Side-chain replacements in an antibody Fv designed against ribosomal protein uL22

The target was uL22, a protein of the large subunit of the bacterial ribosome. The site on it comprised helical surfaces rich in charged residues and a neighbouring loop that mixes hydrophobic and acidic side chains. All structures and outcomes described here were computed, and none was confirmed by experiment.

Target sequence: MEALARAKNVKISSQKAKLVMDLIRGRNYGEAREILRYTNKRAAGLVFKVLESARANAEQLAEQDNVLVDVDELWVKECFADTGTTKHRRRVRPAPMGRAYRERRHYSHLTVVVSSEKPGNGAGKKESSTETEQ

Starting Fv: VH: EVKLVESGGGLVQPGGSLKLSCAASGIDFDEYSMSWVRQTPEKRLEWVAYILSSGSFTYYPDTVKGRFTISRDNAKNSLYLQMSSLRSEDTAMYYCARGLAGTPYYKRSSVWGAGTTVTVSS VL: DIQMTQSPSSLSASLGGKVTITCKASQDIGNKLAWYQHKPGKGPRLLIQYADDLAPDIPSRFTGSGSGRDYSFSISNLEPEDIAIYYCLQKYTPRTFGGGTQLEIK

Co-folded model of the target and the binder:
Amino acid sequence: MEALARAKNVKISSQKAKLVMDLIRGRNYGEAREILRYTNKRAAGLVFKVLESARANAEQLAEQDNVLVDVDELWVKECFADTGTTKHRRRVRPAPMGRAYRERRHYSHLTVVVSSEKPGNGAGKKESSTETEQ
Amino acid sequence: EVKLVESGGGLVQPGGSLKLSCAASGIDFDEYSMSWVRQTPEKRLEWVAYILSSGSFTYYPDTVKGRFTISRDNAKNSLYLQMSSLRSEDTAMYYCARGLAGTPYYKRSSVWGAGTTVTVSS
Amino acid sequence: DIQMTQSPSSLSASLGGKVTITCKASQDIGNKLAWYQHKPGKGPRLLIQYADDLAPDIPSRFTGSGSGRDYSFSISNLEPEDIAIYYCLQKYTPRTFGGGTQLEIK
Repeated sequence: MEALARAKNVKISSQKAKLVMDLIRGRNYGEAREILRYTNKRAAGLVFKVLESARANAEQLAEQDNVLVDVDELWVKECFADTGTTKHRRRVRPAPMGRAYRERRHYSHLTVVVSSEKPGNGAGKKESSTETEQ
Repeated sequence: EVKLVESGGGLVQPGGSLKLSCAASGIDFDEYSMSWVRQTPEKRLEWVAYILSSGSFTYYPDTVKGRFTISRDNAKNSLYLQMSSLRSEDTAMYYCARGLAGTPYYKRSSVWGAGTTVTVSS
Repeated sequence: DIQMTQSPSSLSASLGGKVTITCKASQDIGNKLAWYQHKPGKGPRLLIQYADDLAPDIPSRFTGSGSGRDYSFSISNLEPEDIAIYYCLQKYTPRTFGGGTQLEIK
């Protein structure tokens, strides 16, 4: 079984989110949760919320199907950040050292996919898959 | 130090009721799902109840469904098993354990209590 | 439910020796198998997950192998502390245990 969660247009750059997501990709849900909880970065809190939503979605799917989901056997199958709908920064004309520069707004879509199957069909292999939104 | 301590076991007649307790210390109890697992006199291990960290979802195998109720009080770091309509087959050592059937997160040690004995006989 | 057939039910071996315990599942369990040690007066202790992954702080003299329906667990260089009952556990839902193996050391 698989479940996913997305947070759209979160105020974080996709690059900063990717760094945090690299810490948890392929890890057990509980290990990933602890990594995020103790990572002192703003992106970690944002990714944590998406991870918790993905776990909750897995529980809801299992409840709908009348089967037990074991959250301790969930794995972060995939996670990624995409640039949000407002990905362009405003162009300002050249001026003395950045003083006319408008603050860049970086928005991202954060996605976390959890699965009941341990990633890696053999040592060192990882499979990626495309998920359709539920 | 993570520690789970069961209590409330004893001798009870068939058809009777008993409530087991498990006190947890040294962990963030409200972050973990919990289970009860029993060892029969024949030395078989059987999972008998599961509860999510929030307490919002419980699950039982058919052997005890409708007779056993798992619950938790996260403010007291306590797990409970209310047993009713007890049968001689329910005689066992009962363990509380972190996670489903005492299996931990990947790359974590298992956390179990030392057990409490329930004897159902006339 | 998935049935786990564990054998032997008991065995005896000498200190420093090697023993092997097997579990057969009633269907393919995709390496979702754990091995436990249980001693009187204590809770079960996890030794191996996912057929061959040692749990934290478990000595390498404990090993596991297998795939599909057929799994093996071995202890080498037997020590007196290894006197226990050993169980396999399949990690699908509902979780089911093998019948156990009592290890004695002469």

Binder residues carry the prefix H: or L: for the heavy or light chain and are numbered sequentially along each; target residues have no prefix. In the starting design, which was the first lead, acidic CDR-H1 residues paired with R33 and R37, basic CDR-L3 residues paired with D70 and E73, and heavy-chain aromatics surrounded L68.

Round 1 replaced R with T at position L:95, where the arginine formed salt bridges with D70 and E73. With this replacement, predicted affinity fell. The variant could not be placed reliably on the target, but a short, neutral threonine presumably could not engage those carboxylates.

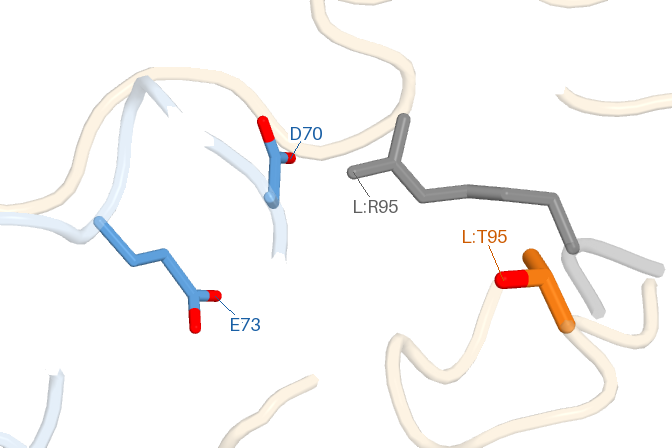
R to T at position L:95, with the old side chain in gray, the new one in orange and target residues D70 and E73 in blue. Here and below, any dashes link polar atoms that lie close in one sampled model; the discussion ignores those that don't recur across predictions.

Round 2 changed the same salt-bridging residue, R to H at position L:95. Modelled binding seemed weaker than for the current lead. No dependable pose emerged; histidine, shorter and mostly uncharged, was probably a poor partner for the acidic pair.

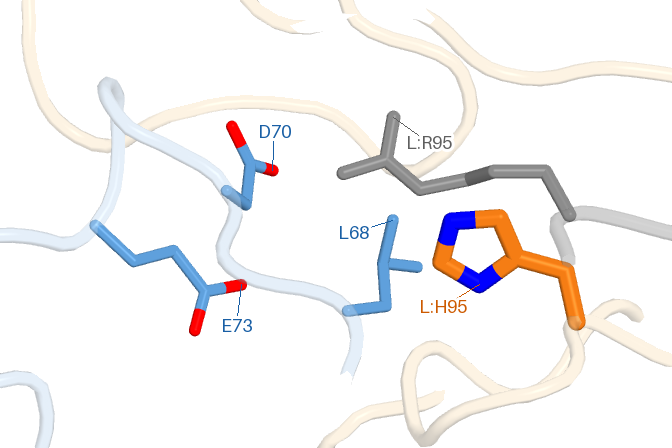
R to H at position L:95, with target residues L68, D70 and E73.

Round 3 combined E to D at position H:31 with L to I at position H:100. The glutamate had paired with R33 and R37, and the leucine had rested against L68 and D70. According to the model, the combination likely diminished binding. The new geometry was uncertain, and neither conservative change could be blamed separately.

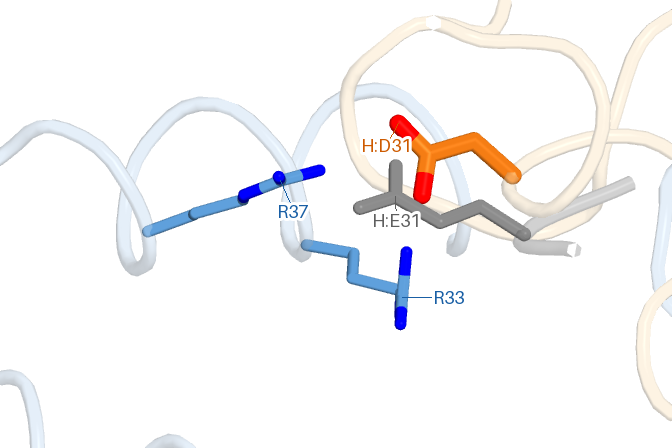
E to D at position H:31, laid onto the earlier pose beside target residues R33 and R37.

Round 4 introduced D to E at position H:28, a salt-bridge partner of R37, and Y to S at position H:106, which lay against N28, W75 and K118. The predicted grip on the target loosened. Loss of the broad aromatic surface was a plausible cause, although the pose was unresolved and the longer acid may also have mattered.

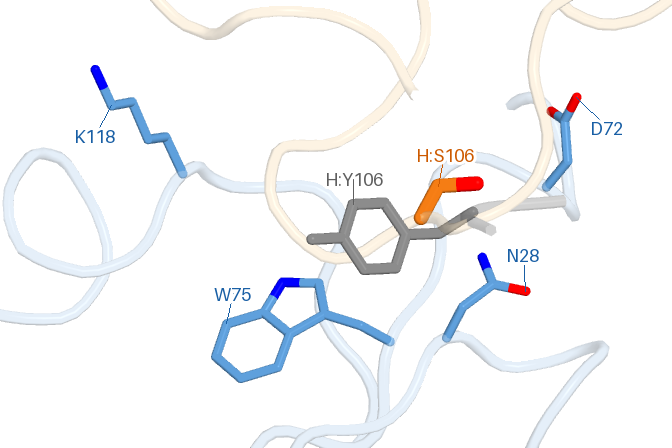
Y to S at position H:106, with target residues N28, D72, W75 and K118.

Round 5 tested Y to N at position H:105, whose ring contacted G30 and D72. Computed affinity dropped. No trustworthy arrangement was found, but a small amide probably could not cover the surface that the ring had covered.

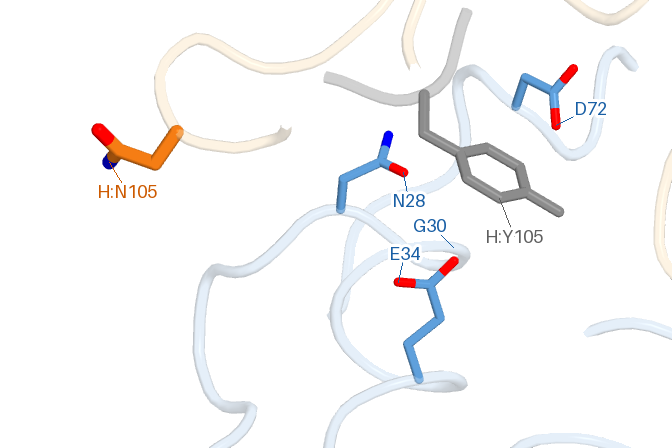
Y to N at position H:105, laid onto the earlier pose near target residues N28, G30, E34 and D72.

Round 6 made the single replacement E to Q at position H:31, where the glutamate lay along R33 and paired with both R33 and R37. Predicted binding strength seemed lower than for the current lead. The pose was uncertain; glutamine may have given up the charge attraction while offering nothing in its place.

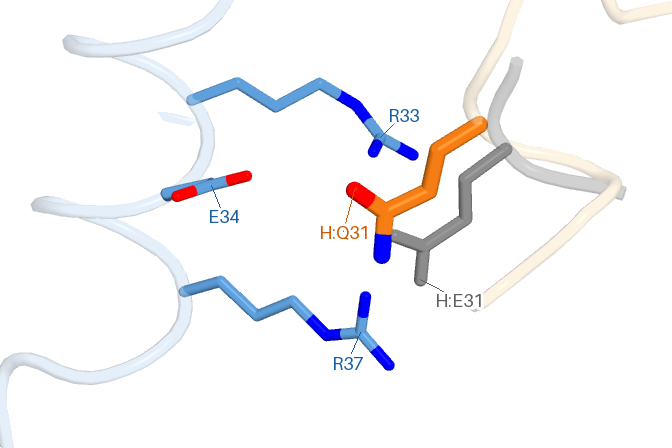
E to Q at position H:31, laid onto the earlier pose near target residues R33, E34 and R37.

Round 7 paired G to S at position H:99, which only grazed D72, with R to K at position L:95, the partner of D70 and E73. The model indicated that binding was likely reduced, and it gave no reliable pose. Lysine kept the charge, so arginine's reach and hydrogen bonding may have mattered, but the serine could equally have disturbed CDR-H3.

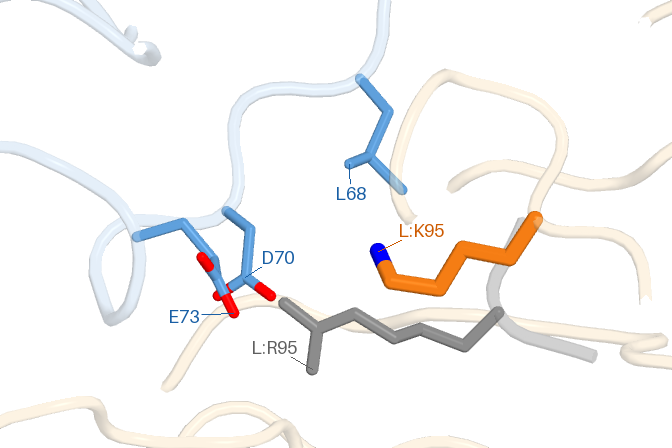
R to K at position L:95, with target residues L68, D70 and E73.

Round 8 combined T to H at position H:103, at the fringe of D70 and D72, with Y to L at position L:50, which hydrogen-bonded to E73 and contacted W75 and K118. The modelled grip slackened. New contacts could not be assigned. Leucine lacks the tyrosine's ring and hydroxyl, and histidine adds bulk, so either might have been responsible.

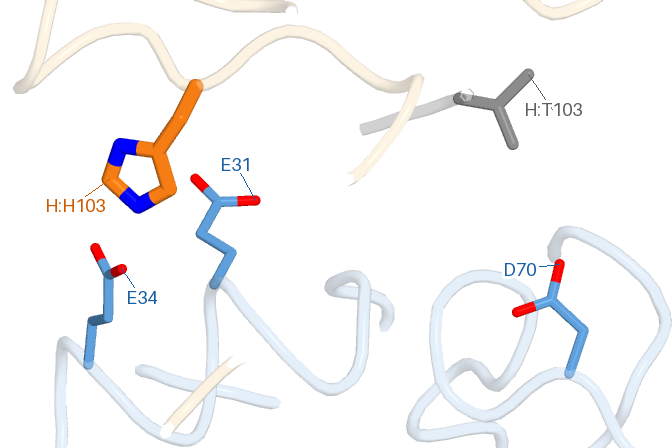
T to H at position H:103, laid onto the earlier pose near target residues E31, E34 and D70.

Round 9, still on the starting design, introduced E to I at position H:31 and S to T at position H:33. The glutamate had paired with R33 and R37, while the serine had only brushed D72. Predicted affinity rose greatly, and this variant became the current lead.

The binder shifted, with H:I31 settling against Y29, R33 and R55, and H:T33 lightly touching E59, V69, D70 and V71. Salt bridges formed from H:D28 to R33 and from H:R98 to D72, and H:S56 hydrogen-bonded to E63. In exchange, H:Y106 left W75, and the hydrogen bonds from L:K32 to the S116 backbone and from L:Y50 to E73 disappeared. Arginines have hydrocarbon stems as well as charged tips, and isoleucine may have exploited these to favour the new pose, although neither replacement was tested alone.

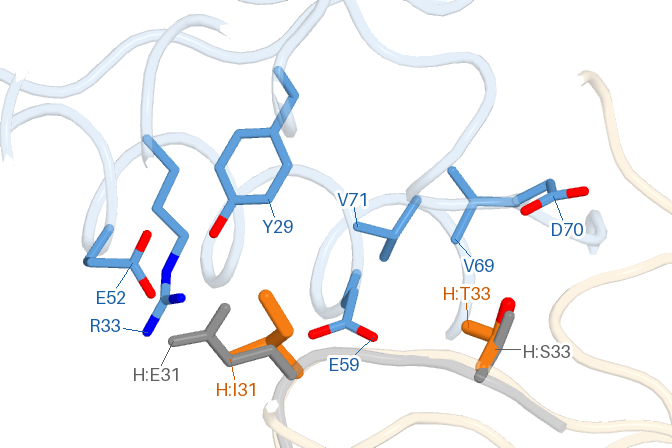
E to I at position H:31 and S to T at position H:33, with the old binder laid onto the new pose among target residues Y29, R33, E52, E59, V69, D70 and V71.

Round 10 tested Y to K at position H:32, which rested on V71 and D72, together with T to K at position H:33, which skimmed E59 and V69 to V71. Computed binding seemed far weaker than for the current lead. No credible pose remained. Despite the nearby acids, long charged side chains probably fitted poorly against this partly hydrophobic stretch.

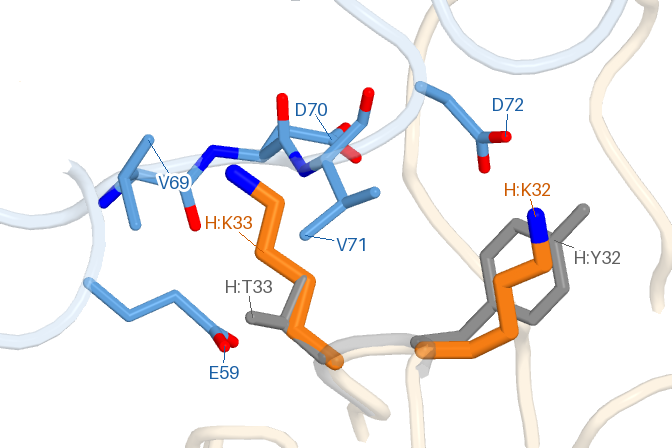
Y to K at position H:32 and T to K at position H:33, laid onto the earlier pose near target residues E59 and V69 to D72.

Round 11 combined L to R at position H:52, which lay against E59 and E63, with S to H at position H:53, which hydrogen-bonded to E59. By the model's account, the pair likely diminished binding. H:R52 did form a salt bridge with E63, and H:H53 hydrogen-bonded to R55 and E59. However, the pose shifted, separating H:I31 from R55 and breaking the bond between H:S56 and E63, so the added bulk may have cost more than it supplied.

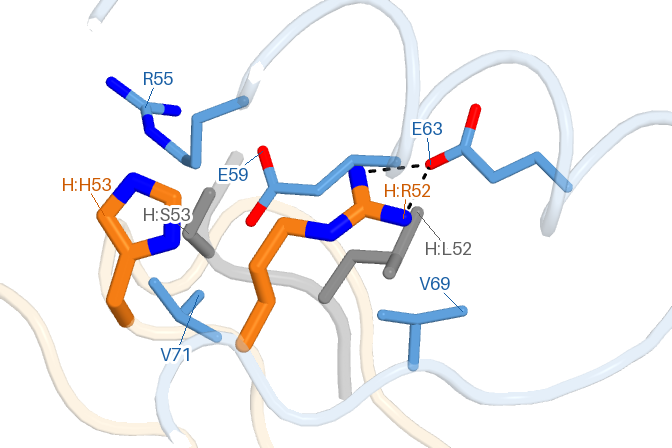
L to R at position H:52 and S to H at position H:53, with target residues R55, E59, E63, V69 and V71.

Round 12 tested Y to R at position L:92, which had no consistent contact with the target. The predicted grip tightened, and the replacement was carried forward. The arginine made no lasting contact either, but H:Y105 now met W75 and hydrogen-bonded to K118, while L:D53 paired with K118. The effect appeared indirect, and the contacts did not reveal its mechanism.

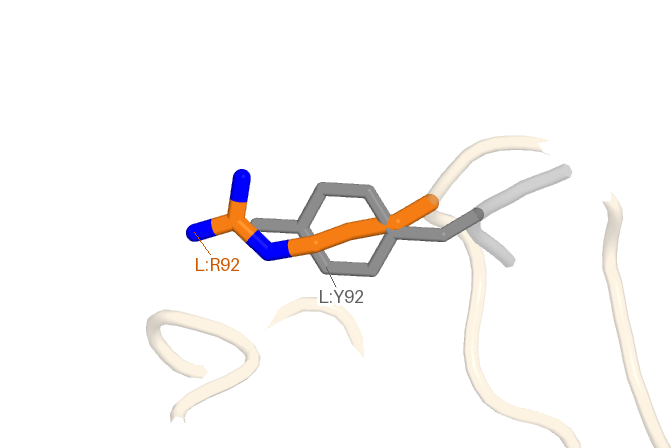
Y to R at position L:92, with no target residue near enough to be drawn.

Round 13 introduced F to R at position H:57, whose ring lay against E63. Expected affinity fell. The arginine hydrogen-bonded to N66 and the E63 backbone, but packing was lost between H:Y50 and V69, H:L52 and E59, and H:Y105 and W75. The polar gains apparently did not compensate.

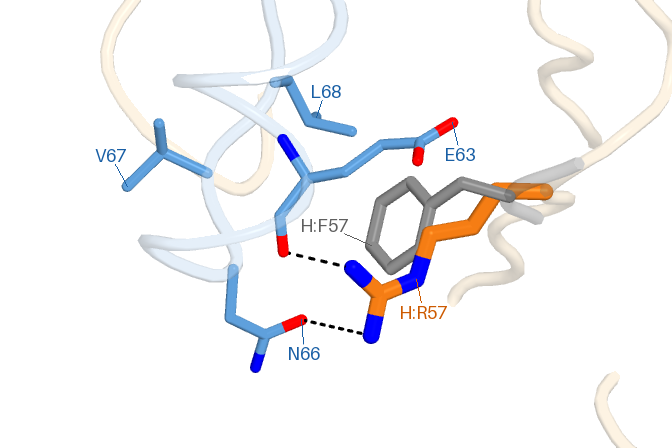
F to R at position H:57, with target residues E63, N66, V67 and L68.

Round 14 tested L to N at position H:52, where leucine contacted E59 and E63. Modelled binding seemed stronger than for the current lead, which this variant then replaced. Asparagine touched those glutamates only lightly, while the backbone of H:S53 gained a hydrogen bond to E59. A compact polar residue probably suited this acidic surface and gave its neighbour room to approach.

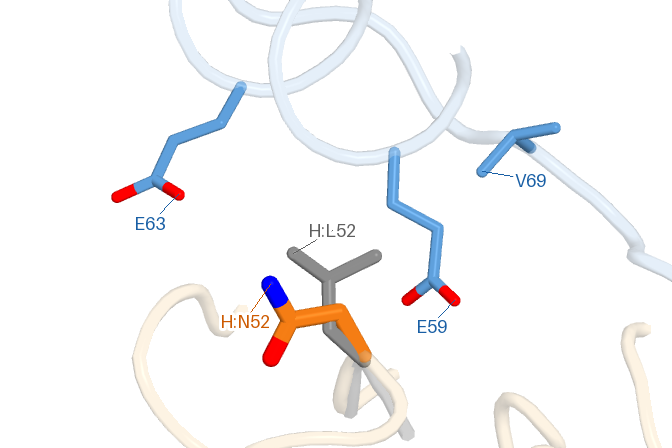
L to N at position H:52, with target residues E59, E63 and V69.

Round 15 made the replacement I to V at position H:31, which then rested on R33 and R55. The model suggested that this likely had little effect on binding, and isoleucine was retained. Valine kept the same partners, implying that either branched side chain sufficed. New interactions of H:S53 with R55 and L:K32 with E117 brought no evident benefit.

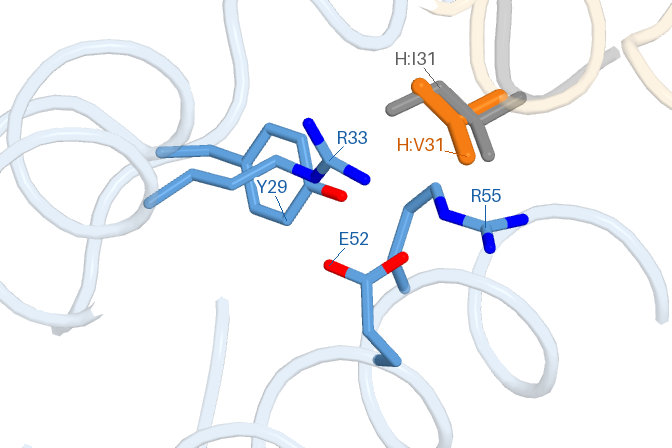
I to V at position H:31, with target residues Y29, R33, E52 and R55.

Round 16 tested Y to M at position H:50, which contacted L68 and V69 and hydrogen-bonded to the V69 backbone. The computed grip loosened. Methionine still reached L68 but lost the backbone bond, and although H:F57 gained contact with L68, H:W47 and H:Y59 lost it. The tyrosine probably both anchored the target loop and organised the aromatics around it.

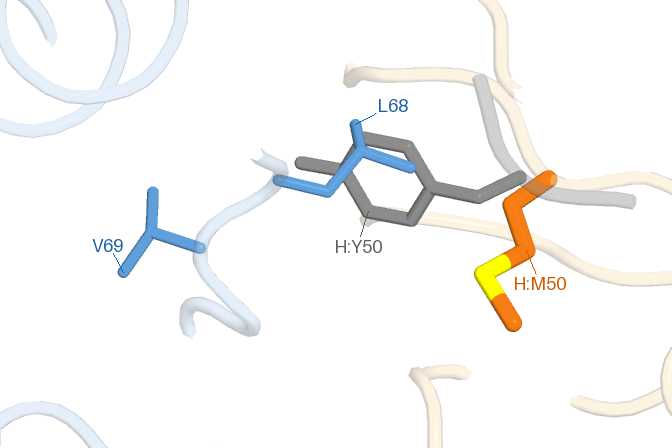
Y to M at position H:50, with target residues L68 and V69.

The best design was that of round 14, carrying H:I31, H:T33, H:N52 and L:R92. It was predicted to bind far better than the start, with a confidently modelled interface.

Final Fv: VH: EVKLVESGGGLVQPGGSLKLSCAASGIDFDIYTMSWVRQTPEKRLEWVAYINSSGSFTYYPDTVKGRFTISRDNAKNSLYLQMSSLRSEDTAMYYCARGLAGTPYYKRSSVWGAGTTVTVSS VL: DIQMTQSPSSLSASLGGKVTITCKASQDIGNKLAWYQHKPGKGPRLLIQYADDLAPDIPSRFTGSGSGRDYSFSISNLEPEDIAIYYCLQKRTPRTFGGGTQLEIK

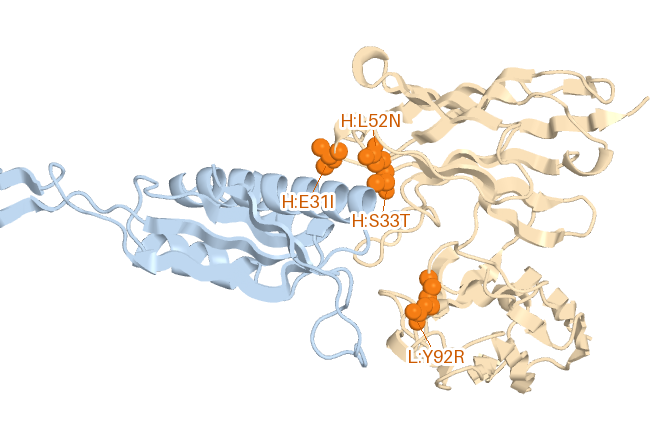
The whole final complex, with the target in pale blue, the binder in pale orange and the side chains that differ from the start as orange spheres.

Overall, the predictions favoured a binder that held the target loop around L68 with aromatics at H:47, H:50 and H:59, with tyrosine at H:50 also bonding to the backbone. Along the helices they favoured a branched hydrophobic residue at H:31 against R33 and R55, accompanied by threonine at H:33, and a compact polar residue at H:52 near E59 and E63. Arginine was preferred at L:95, facing E73, and at L:92, where it seemed to act indirectly. Salt bridges from H:D28, H:R98, H:K107, L:D53 and L:K91 also spanned the final interface, although their individual worth was not isolated. The predictions argued against exchanging interface aromatics such as H:Y50, H:F57 and H:Y105 for the non-aromatic residues tried, and against placing long basic side chains in CDR-H1 or CDR-H2 merely because target acids lay nearby.